Student: The target is AAEL007754-PA from Aedini mosquitoes: MPPSIFNFLLPLTLLGHAHLMGIADVSFQRIEQTTGFDILNSSLRITKFNRTSAVLNGTIDILVDLDNDFTFQIKSAYSRLGNNQFNEYPYKIAEQAMCWALNDTFSEHQELFEGTTNFPQVGRDGLCPFPAGHYWFKHFIFKPETMPQMIPEGYWRLTFLIVEKGGRTASLLMYMRISKESYW

The starting nanobody, numbered sequentially along its chain, is: EVQLVESGGGLVQPGGSLRLSCAASGFPFHLKGMSWVRQAPGKGLEWVADITPDGSITYYVDSVKGRFTISRDNAKKSLYLQMNSLRAEDTAVYYCARTLPSFGFGRELIHRGQGTLVTVSS

Co-folded model of the target and the binder:
């Protein structure tokens, strides 16, 4: 749900007991690579930053230039209880050619990574390919205020999927917990 | 500075056709996916259609499939919506927009224009 839909619902306080849910806490649980070790090699991991915060740290080696011979997509799955019963959720980043995903979706959200990675930035002229190289993440988190407020709390699995024409695939699974403030 | 300027709205009878246009400037249009969204009187925004940067993939809300066609011309920095077999339910302000899927539900609205009114009435 786009954030602008939420803004258009502000008059709901005139229509009844619409409550603005507080900022959800986003806590990384784990990250693992399951396929595609000849395309990229991830040493990303979740580490504790303090008693209540977990952050993404580590490195990822991109072993080949990622051009439009590759597609990118993100799938999501949801588990209310986190009991390994993850069901596919209808929201996803639809499959796109790699450079289109870089120049559209990543470009619009690249500020979320500022200061936490050495991924190349996408400028006015675009970026194609994503260059092979050694990349790091340092203390990266999703900030709660950037999340859609309508998403249900619970356990989420994101699947980052890269598919090459010719059949090679790479996938990363990121598990996280989303909490909402109790209202009392 | 991003500008999106819609045109082509007006009054049309049920079963009629209209073609909406959008002139874009201030961003690298050929690198960005584009959308049409609409707002019927007294309703919230409804996403209508998407098109990829090169125009090769389109997607539509179920209520307009087979009647509406989104297209783009990157050389002219223009987005279009051909609307055929119009119904009273299509009455809305139509906005040229940039939207992206967001985590969770729905779409993130990045930019939109001022809109063009389409009225379908006898």
């Amino acid at each position: 749900m786009p954030p602008s839909i939420f803004n258009f619902l502000l008059p709901l306080t005139l229509l009844g007991h619409a409550h603005l849910m507080g900022i959800a806490d986003v806590s990384f649980q784990r990250i693992e690579q399951t396929t595609g070790f000849d395309i990229l090699n991830s040493s990303l991991r979740i580490t504790k930053f303090n008693r209540t915060s977990a952050v993404l740290n580590g490195t990822i080696d991109i072993l080949v230039d990622l051009d439009n011979d590759f597609t990118f997509q993100i799938k999501s799955a949801y588990s209310r209880l986190g009991n390994n019963q993850f069901n596919e959720y209808p929201y996803k980043i639809a499959e796109q050619a790699m450079c289109w995903a870089l120049n559209d979706t990543f470009s619009e959200h690249q500020e979320l990574f500022e200061g936490t990675t050495n991924f190349p930035q996408v400028g006015r002229d675009g970026l194609c390919p994503f260059p092979a190289g050694h990349y790091w993440f340092k203390h990266f988190i999703f900030k709660p205020e950037t999340m859609p407020q309508m998403i249900p709390e619970g356990y989420w699995r994101l699947t980052f999927l890269i598919v090459e024409k010719g059949g090679r695939t790479a996938s990363l699974l990121m598990y996280m917990r989303i909490s909402k403030e109790s209202y009392w | 500075e991003v500008q999106l300027v819609e045109s082509g709205g007006g009054l049309v009878q049920p079963g009629g056709s209209l073609r909406l246009s959008c002139a874009a400037s201030g961003f690298p249009f050929h690198l960005k996916g584009m959308s049409w969204v609409r707002q019927a009187p007294g309703k919230g925004l409804e996403w209508v259609a998407d098109i990829t940067p090169d125009g090769s993939i389109t997607y539509y809300v179920d209520s307009v499939k087979g009647r509406f066609t989104i297209s783009r011309d990157n050389a002219k920095k223009s987005l279009y919506l051909q609307m055929n077999s119009l119904r009273a339910e299509d009455t809305a302000v139509y906005y040229c927009a940039r939207t992206l899927p967001s985590f969770g539900f729905g779409r993130e609205l990045i930019h939109r224009g001022q809109g063009t009114l389409v009225t379908v009435s006898s």

Tutor: All structures and binding effects here are computed predictions, not experimental measurements.

Student: Binder Gly33 to Leu: good idea or bad idea for binding?

Tutor: Good idea; predicted affinity rises, so this becomes the parent for further mutations. Either residue at this CDR1 position hydrogen-bonds through its backbone to target Asp104. The pose shifts, trading several contacts elsewhere, so the benefit may be indirect.

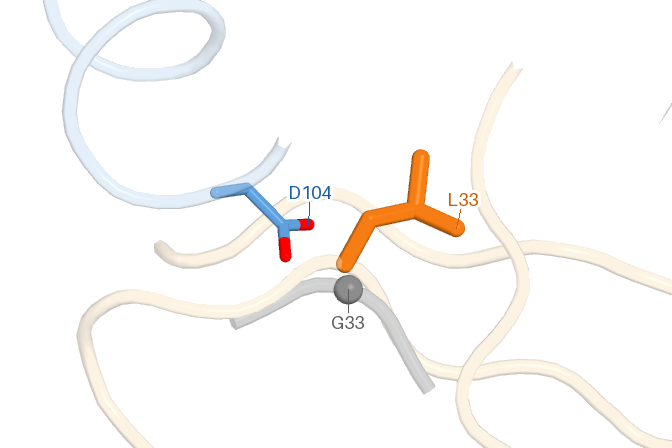
Gly33 to Leu beside target Asp104, with the old residue gray, the new one orange and the target blue. Only one of the repeated predictions is pictured each time, with dashes for its possible hydrogen bonds; the discussion ignores those that don't recur across predictions.

Student: Should I prioritize Lys32 to Arg?

Tutor: No, predicted binding falls sharply. This CDR1 lysine hydrogen-bonds to the backbone of target Asn103 and rests against Asp104. Arginine keeps the charge but yields no reliable pose, suggesting that shape matters too.

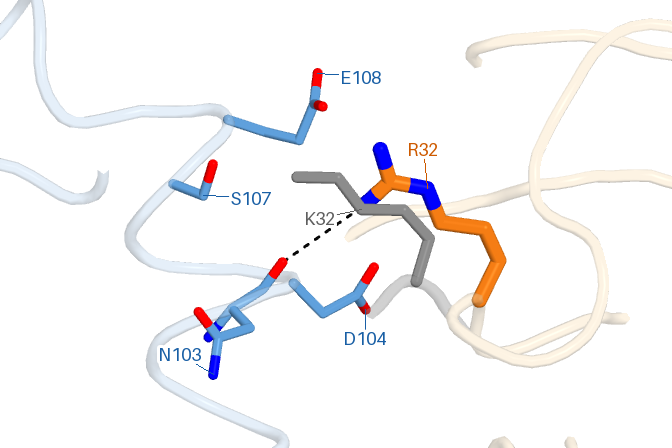
Lys32 to Arg with target Asn103, Asp104, Ser107 and Glu108.

Student: Would a variant with Leu33 to Gly and Thr52 to His outcompete the parent?

Tutor: No, it is predicted to lose. Position 33 keeps its backbone bond, and position 52 in CDR2 still touches target Trp100, but binder Leu31 loses contact with target Asn103. Restoring glycine could explain the decline without any harm from histidine.

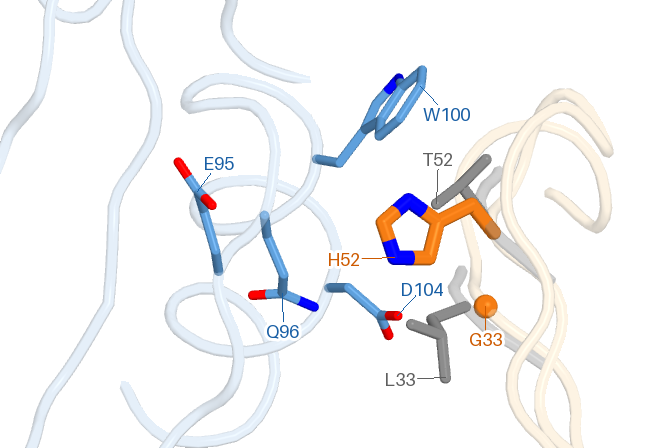
Thr52 to His and Leu33 to Gly near target Trp100 and Asp104.

Student: Is binding lost with Asp54 to Ser?

Tutor: Yes, modelled binding declines steeply. This CDR2 aspartate lies against target Trp100, and with serine the binder cannot be placed confidently. That single contact doesn't explain so large an effect.

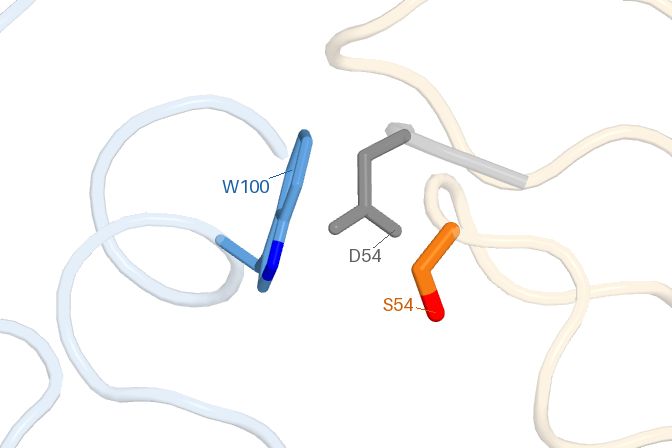
Asp54 to Ser beside target Trp100.

Student: Do Phe105 to Ala and Glu108 to Leu leave binding intact?

Tutor: Yes, and they improve it in the prediction, so both CDR3 mutations carry forward. Phe105 lies on a hydrophobic target patch including Met147, Ile151 and Trp156; alanine instead makes a backbone hydrogen bond to target Asn7. Leu108 trades a hydrogen bond with target His109 for contact with target Leu9. Meanwhile, binder Phe103 leaves target Phe142 and gains Ser76, Tyr91 and Lys92. This variant alone cannot say which mutation helps.

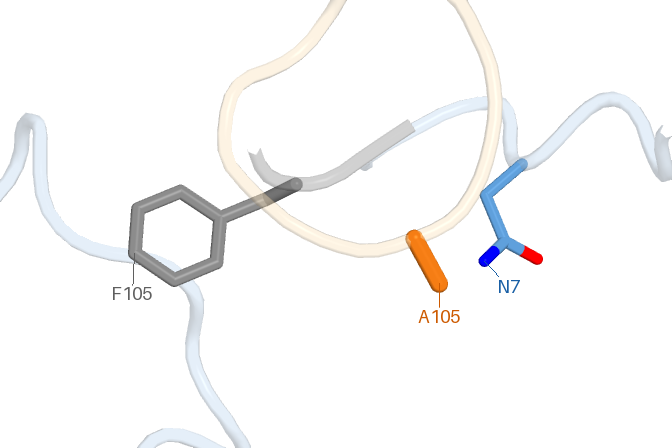
Phe105 to Ala near target Asn7, with the old binder overlaid on the new pose.

Student: Asp54 to Phe with Ile110 to Leu: good idea or bad?

Tutor: Bad idea; predicted binding plunges, and no dependable pose emerges. In the parent, Asp54 meets target Trp100, and Ile110 in CDR3 meets target Glu108. Disturbing either could be responsible.

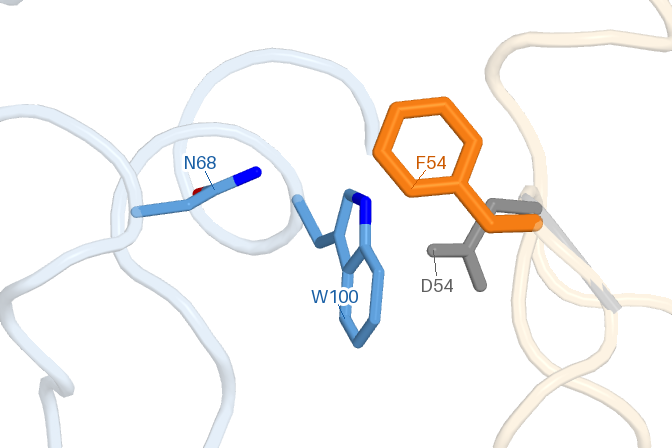
Asp54 to Phe, overlaid on the parent's pose, near target Asn68 and Trp100.

Student: Does Leu100 to His deserve priority?

Tutor: No, expected binding is far weaker. This CDR3 leucine fits against Asp104, Thr105 and Glu108 on a helical stretch of the target. Histidine leaves the pose uncertain, perhaps because this spot prefers an aliphatic side chain to a polar ring.

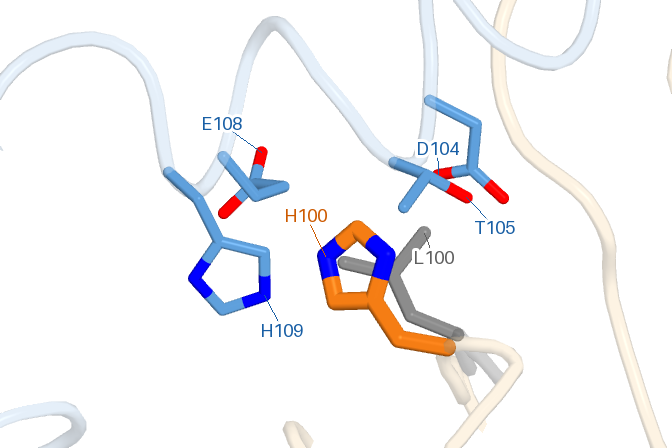
Leu100 to His among target Asp104, Thr105, Glu108 and His109.

Student: Would Lys32 to His plus Phe103 to Trp beat the parent?

Tutor: No, it is predicted to lose badly, with no trustworthy pose. The mutations replace both the lysine bonded to target Asn103 and a CDR3 ring nestled among target Ser76, Tyr91, Lys92, Ile93, Pro148 and Leu158. Tryptophan may be too bulky there, but its effect isn't isolated.

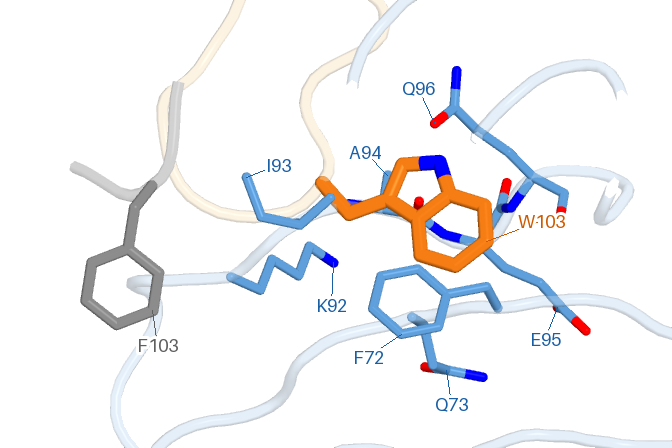
Phe103 to Trp, overlaid on the parent's pose, near target Phe72, Lys92 and Ile93.

Student: Is binding lost with Leu108 to Glu?

Tutor: No, predicted binding strengthens, making this the parent. Glutamate gives up target Leu9 and restores the hydrogen bond to target His109, a suitable partner for a carboxylate. Binder Pro28 also reaches target Arg124. This design differs from the first variant only by Phe105 to Ala, so the alanine earns credit for the earlier gain.

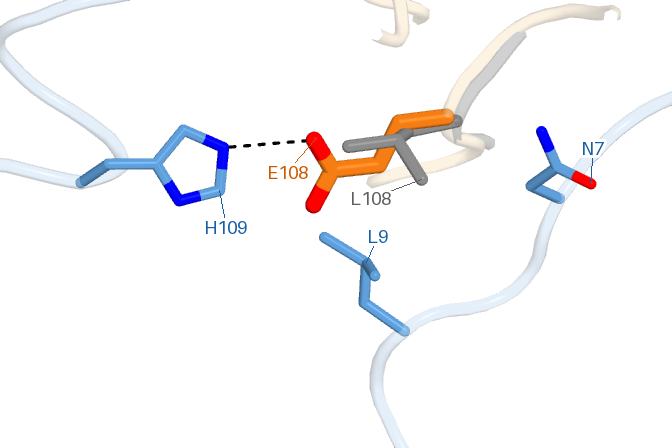
Leu108 to Glu with target Asn7, Leu9 and His109.

Student: Do Leu33 to Lys and Gly104 to Val leave binding intact?

Tutor: No, they severely impair computed binding. Position 33 loses its backbone bond and only grazes target Asp104. In CDR3, valine presses on target Pro148, which glycine merely brushes, while the pose shifts and binder Phe103 loses that proline. Either the missing bond or crowding could be the cause.

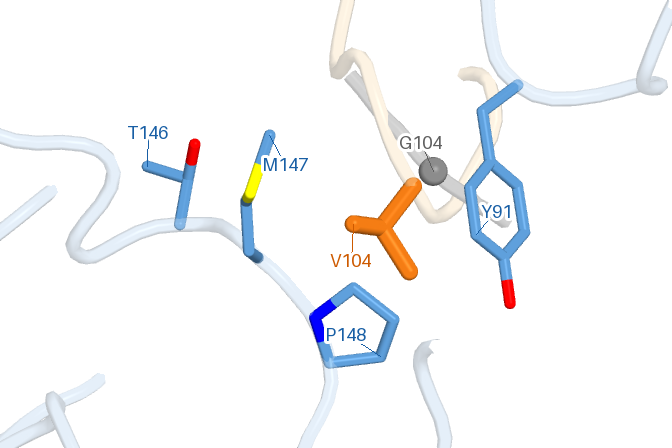
Gly104 to Val near target Tyr91, Met147 and Pro148.

Student: Is Pro53 to Ala with Phe103 to Glu a good idea?

Tutor: A bad one; predicted binding drops heavily, and the pose is unresolved. Pro53 in CDR2 normally sits against target Trp100. Losing its rigidity might hurt, as might putting a charge into the largely nonpolar surroundings of binder Phe103.

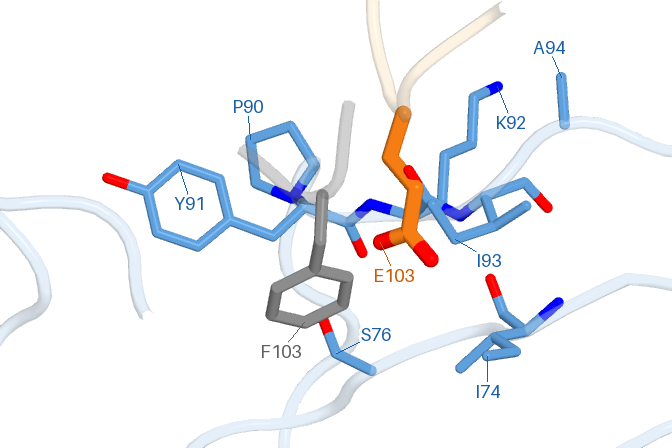
Phe103 to Glu, overlaid on the parent's pose, near target Ser76, Tyr91 and Ile93.

Student: Should I prioritize Asp54 to Gly?

Tutor: No, modelled binding falls a long way, with no convincing pose. Glycine leaves no side chain to meet target Trp100 and may also loosen CDR2.

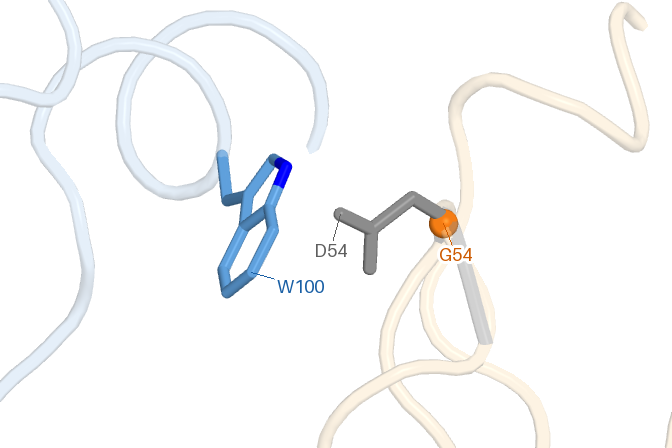
Asp54 to Gly, overlaid on the parent's pose, beside target Trp100.

Student: Would Leu33 to His with Leu100 to Ile outcompete the parent?

Tutor: Yes, the prediction suggests it would, and both carry forward. His33 keeps the backbone bond to target Asp104, adds another hydrogen bond to it and touches target Trp100. Ile100 retains leucine's partners. Binder Lys32 also gains a hydrogen bond to target Ser107, and binder Arg98 settles against target Glu108. A polar ring plausibly suits a site between an acid and a tryptophan, though neither mutation is tested alone.

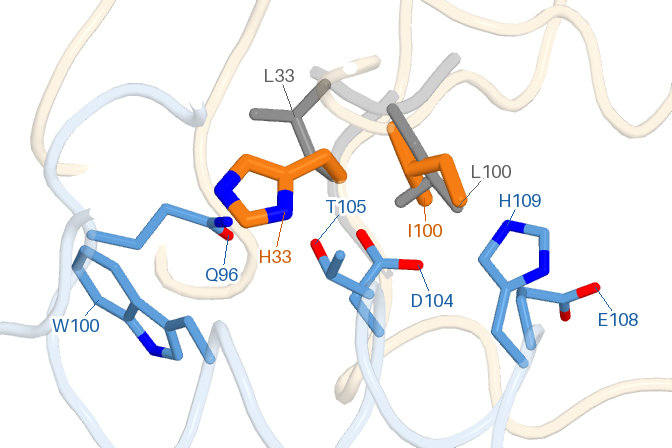
Leu33 to His and Leu100 to Ile with target Trp100, Asp104, Thr105 and Glu108.

Student: Is binding lost with Pro53 to Ile and Ser56 to Tyr?

Tutor: Yes, it is predicted to decline greatly, leaving no reliable placement. Pro53 leans on target Trp100, which Ser56 hardly reaches. The larger side chains may crowd that tryptophan or reshape CDR2.

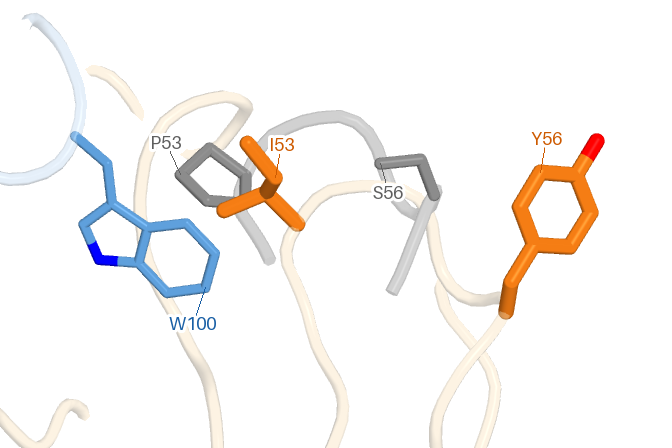
Pro53 to Ile and Ser56 to Tyr around target Trp100.

Student: Do Pro28 to Glu and Asp54 to Met leave binding intact?

Tutor: No, expected binding suffers badly, and the pose is uncertain. In the parent, Pro28 in CDR1 touches target Arg124, and Asp54 touches target Trp100. Glutamate might seem to suit arginine, but losing the aspartate could mask any benefit.

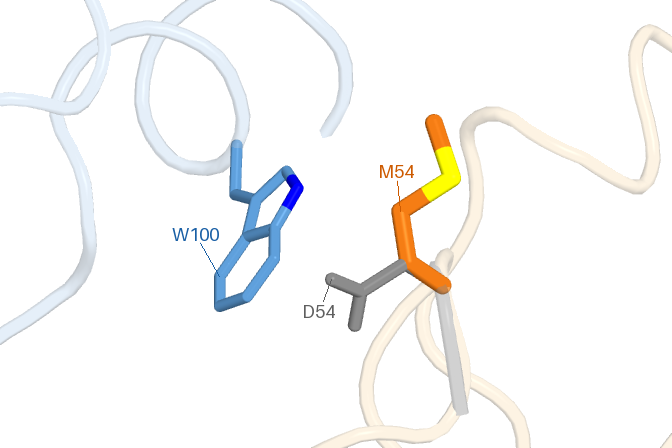
Asp54 to Met, overlaid on the parent's pose, beside target Trp100.

Student: Asp54 to Leu alone: good idea or bad?

Tutor: Bad idea; predicted affinity drops sharply, without a credible pose. Leucine is near aspartate's size and could in principle pack against target Trp100. Since serine and glycine fail too, the carboxylate itself may matter, perhaps by shaping CDR2.

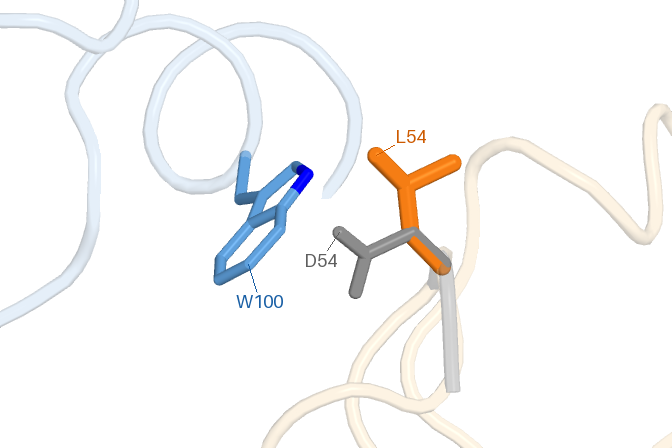
Asp54 to Leu, overlaid on the parent's pose, beside target Trp100.

Student: Is Ile100 to Asp worth prioritizing?

Tutor: No, computed binding is much weaker, and no firm pose appears. Isoleucine lies against target Asp104, Thr105 and Glu108. Aspartate probably sacrifices nonpolar packing and repels those acids.

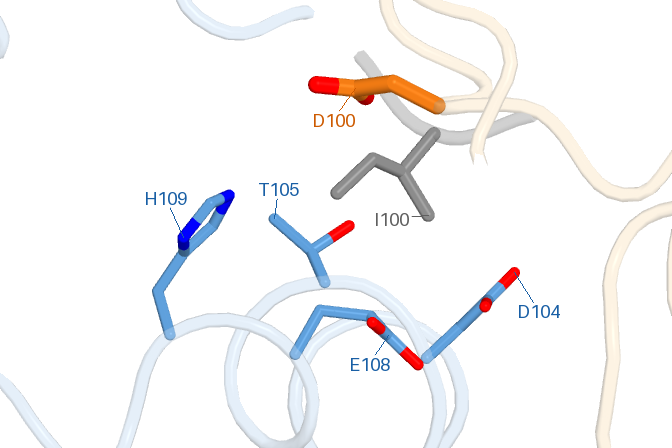
Ile100 to Asp, overlaid on the parent's pose, among target Asp104, Thr105 and Glu108.

Student: Would Thr52 to Pro with Gly104 to Phe outcompete the parent?

Tutor: No, it is expected to lose. Proline nearly gives up threonine's contact with target Trp100. Phe104 packs against target Tyr91, Pro148 and Ile151, where glycine makes little contact, but the pose shifts and binder Phe103 exchanges target Pro148 for Ile74. As with valine, bulk at 104 may displace its neighbour, though both variants carry another mutation.

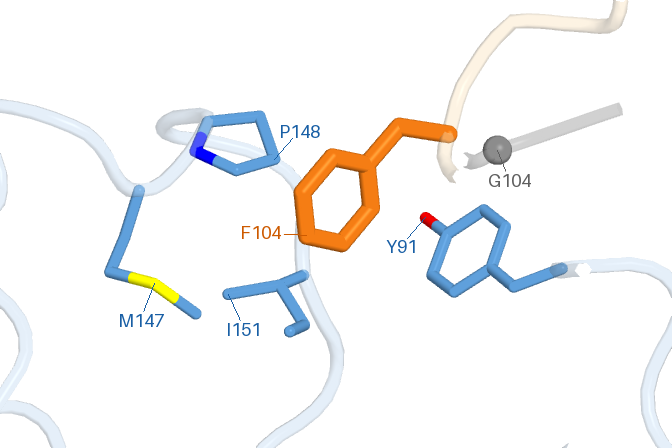
Gly104 to Phe with target Tyr91, Met147, Pro148 and Ile151.

Student: Which design comes out best?

Tutor: The one carrying Gly33 to His, Leu100 to Ile and Phe105 to Ala, predicted to bind far better than the start: EVQLVESGGGLVQPGGSLRLSCAASGFPFHLKHMSWVRQAPGKGLEWVADITPDGSITYYVDSVKGRFTISRDNAKKSLYLQMNSLRAEDTAVYYCARTIPSFGAGRELIHRGQGTLVTVSS

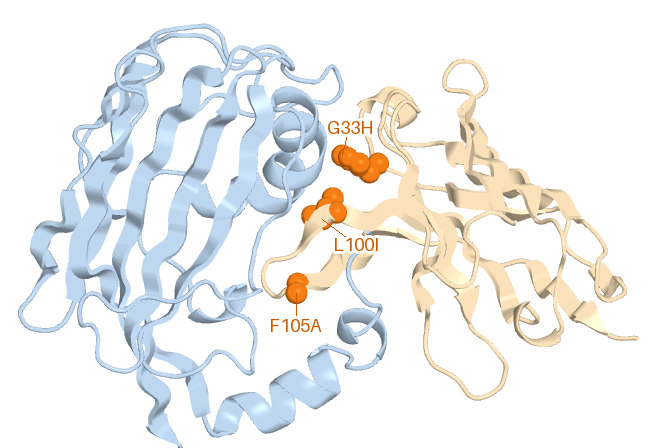
The final complex, with the target pale blue, the binder pale orange and side chains that differ from the start as orange spheres.

Student: What does this target want from a binder?

Tutor: Against the target's acidic helical surface, the predictions favor binder Lys32 and His33 for hydrogen bonds, Arg98 for salt bridges to target Asp104 and Glu108, and isoleucine or leucine at binder position 100. Around target Trp100, they favor keeping binder Thr52, Pro53 and especially Asp54. Elsewhere in CDR3, they favor Phe103 against the target's Tyr91 to Ile93 loop, alanine over phenylalanine at 105, and glutamate at 108 to bond with target His109.

They argue against replacing binder Asp54, or using arginine at 32 or histidine or aspartate at 100. Less certainly, because the evidence comes from paired mutations, they also discourage changing binder Pro53 or Phe103, or adding bulk at Gly104.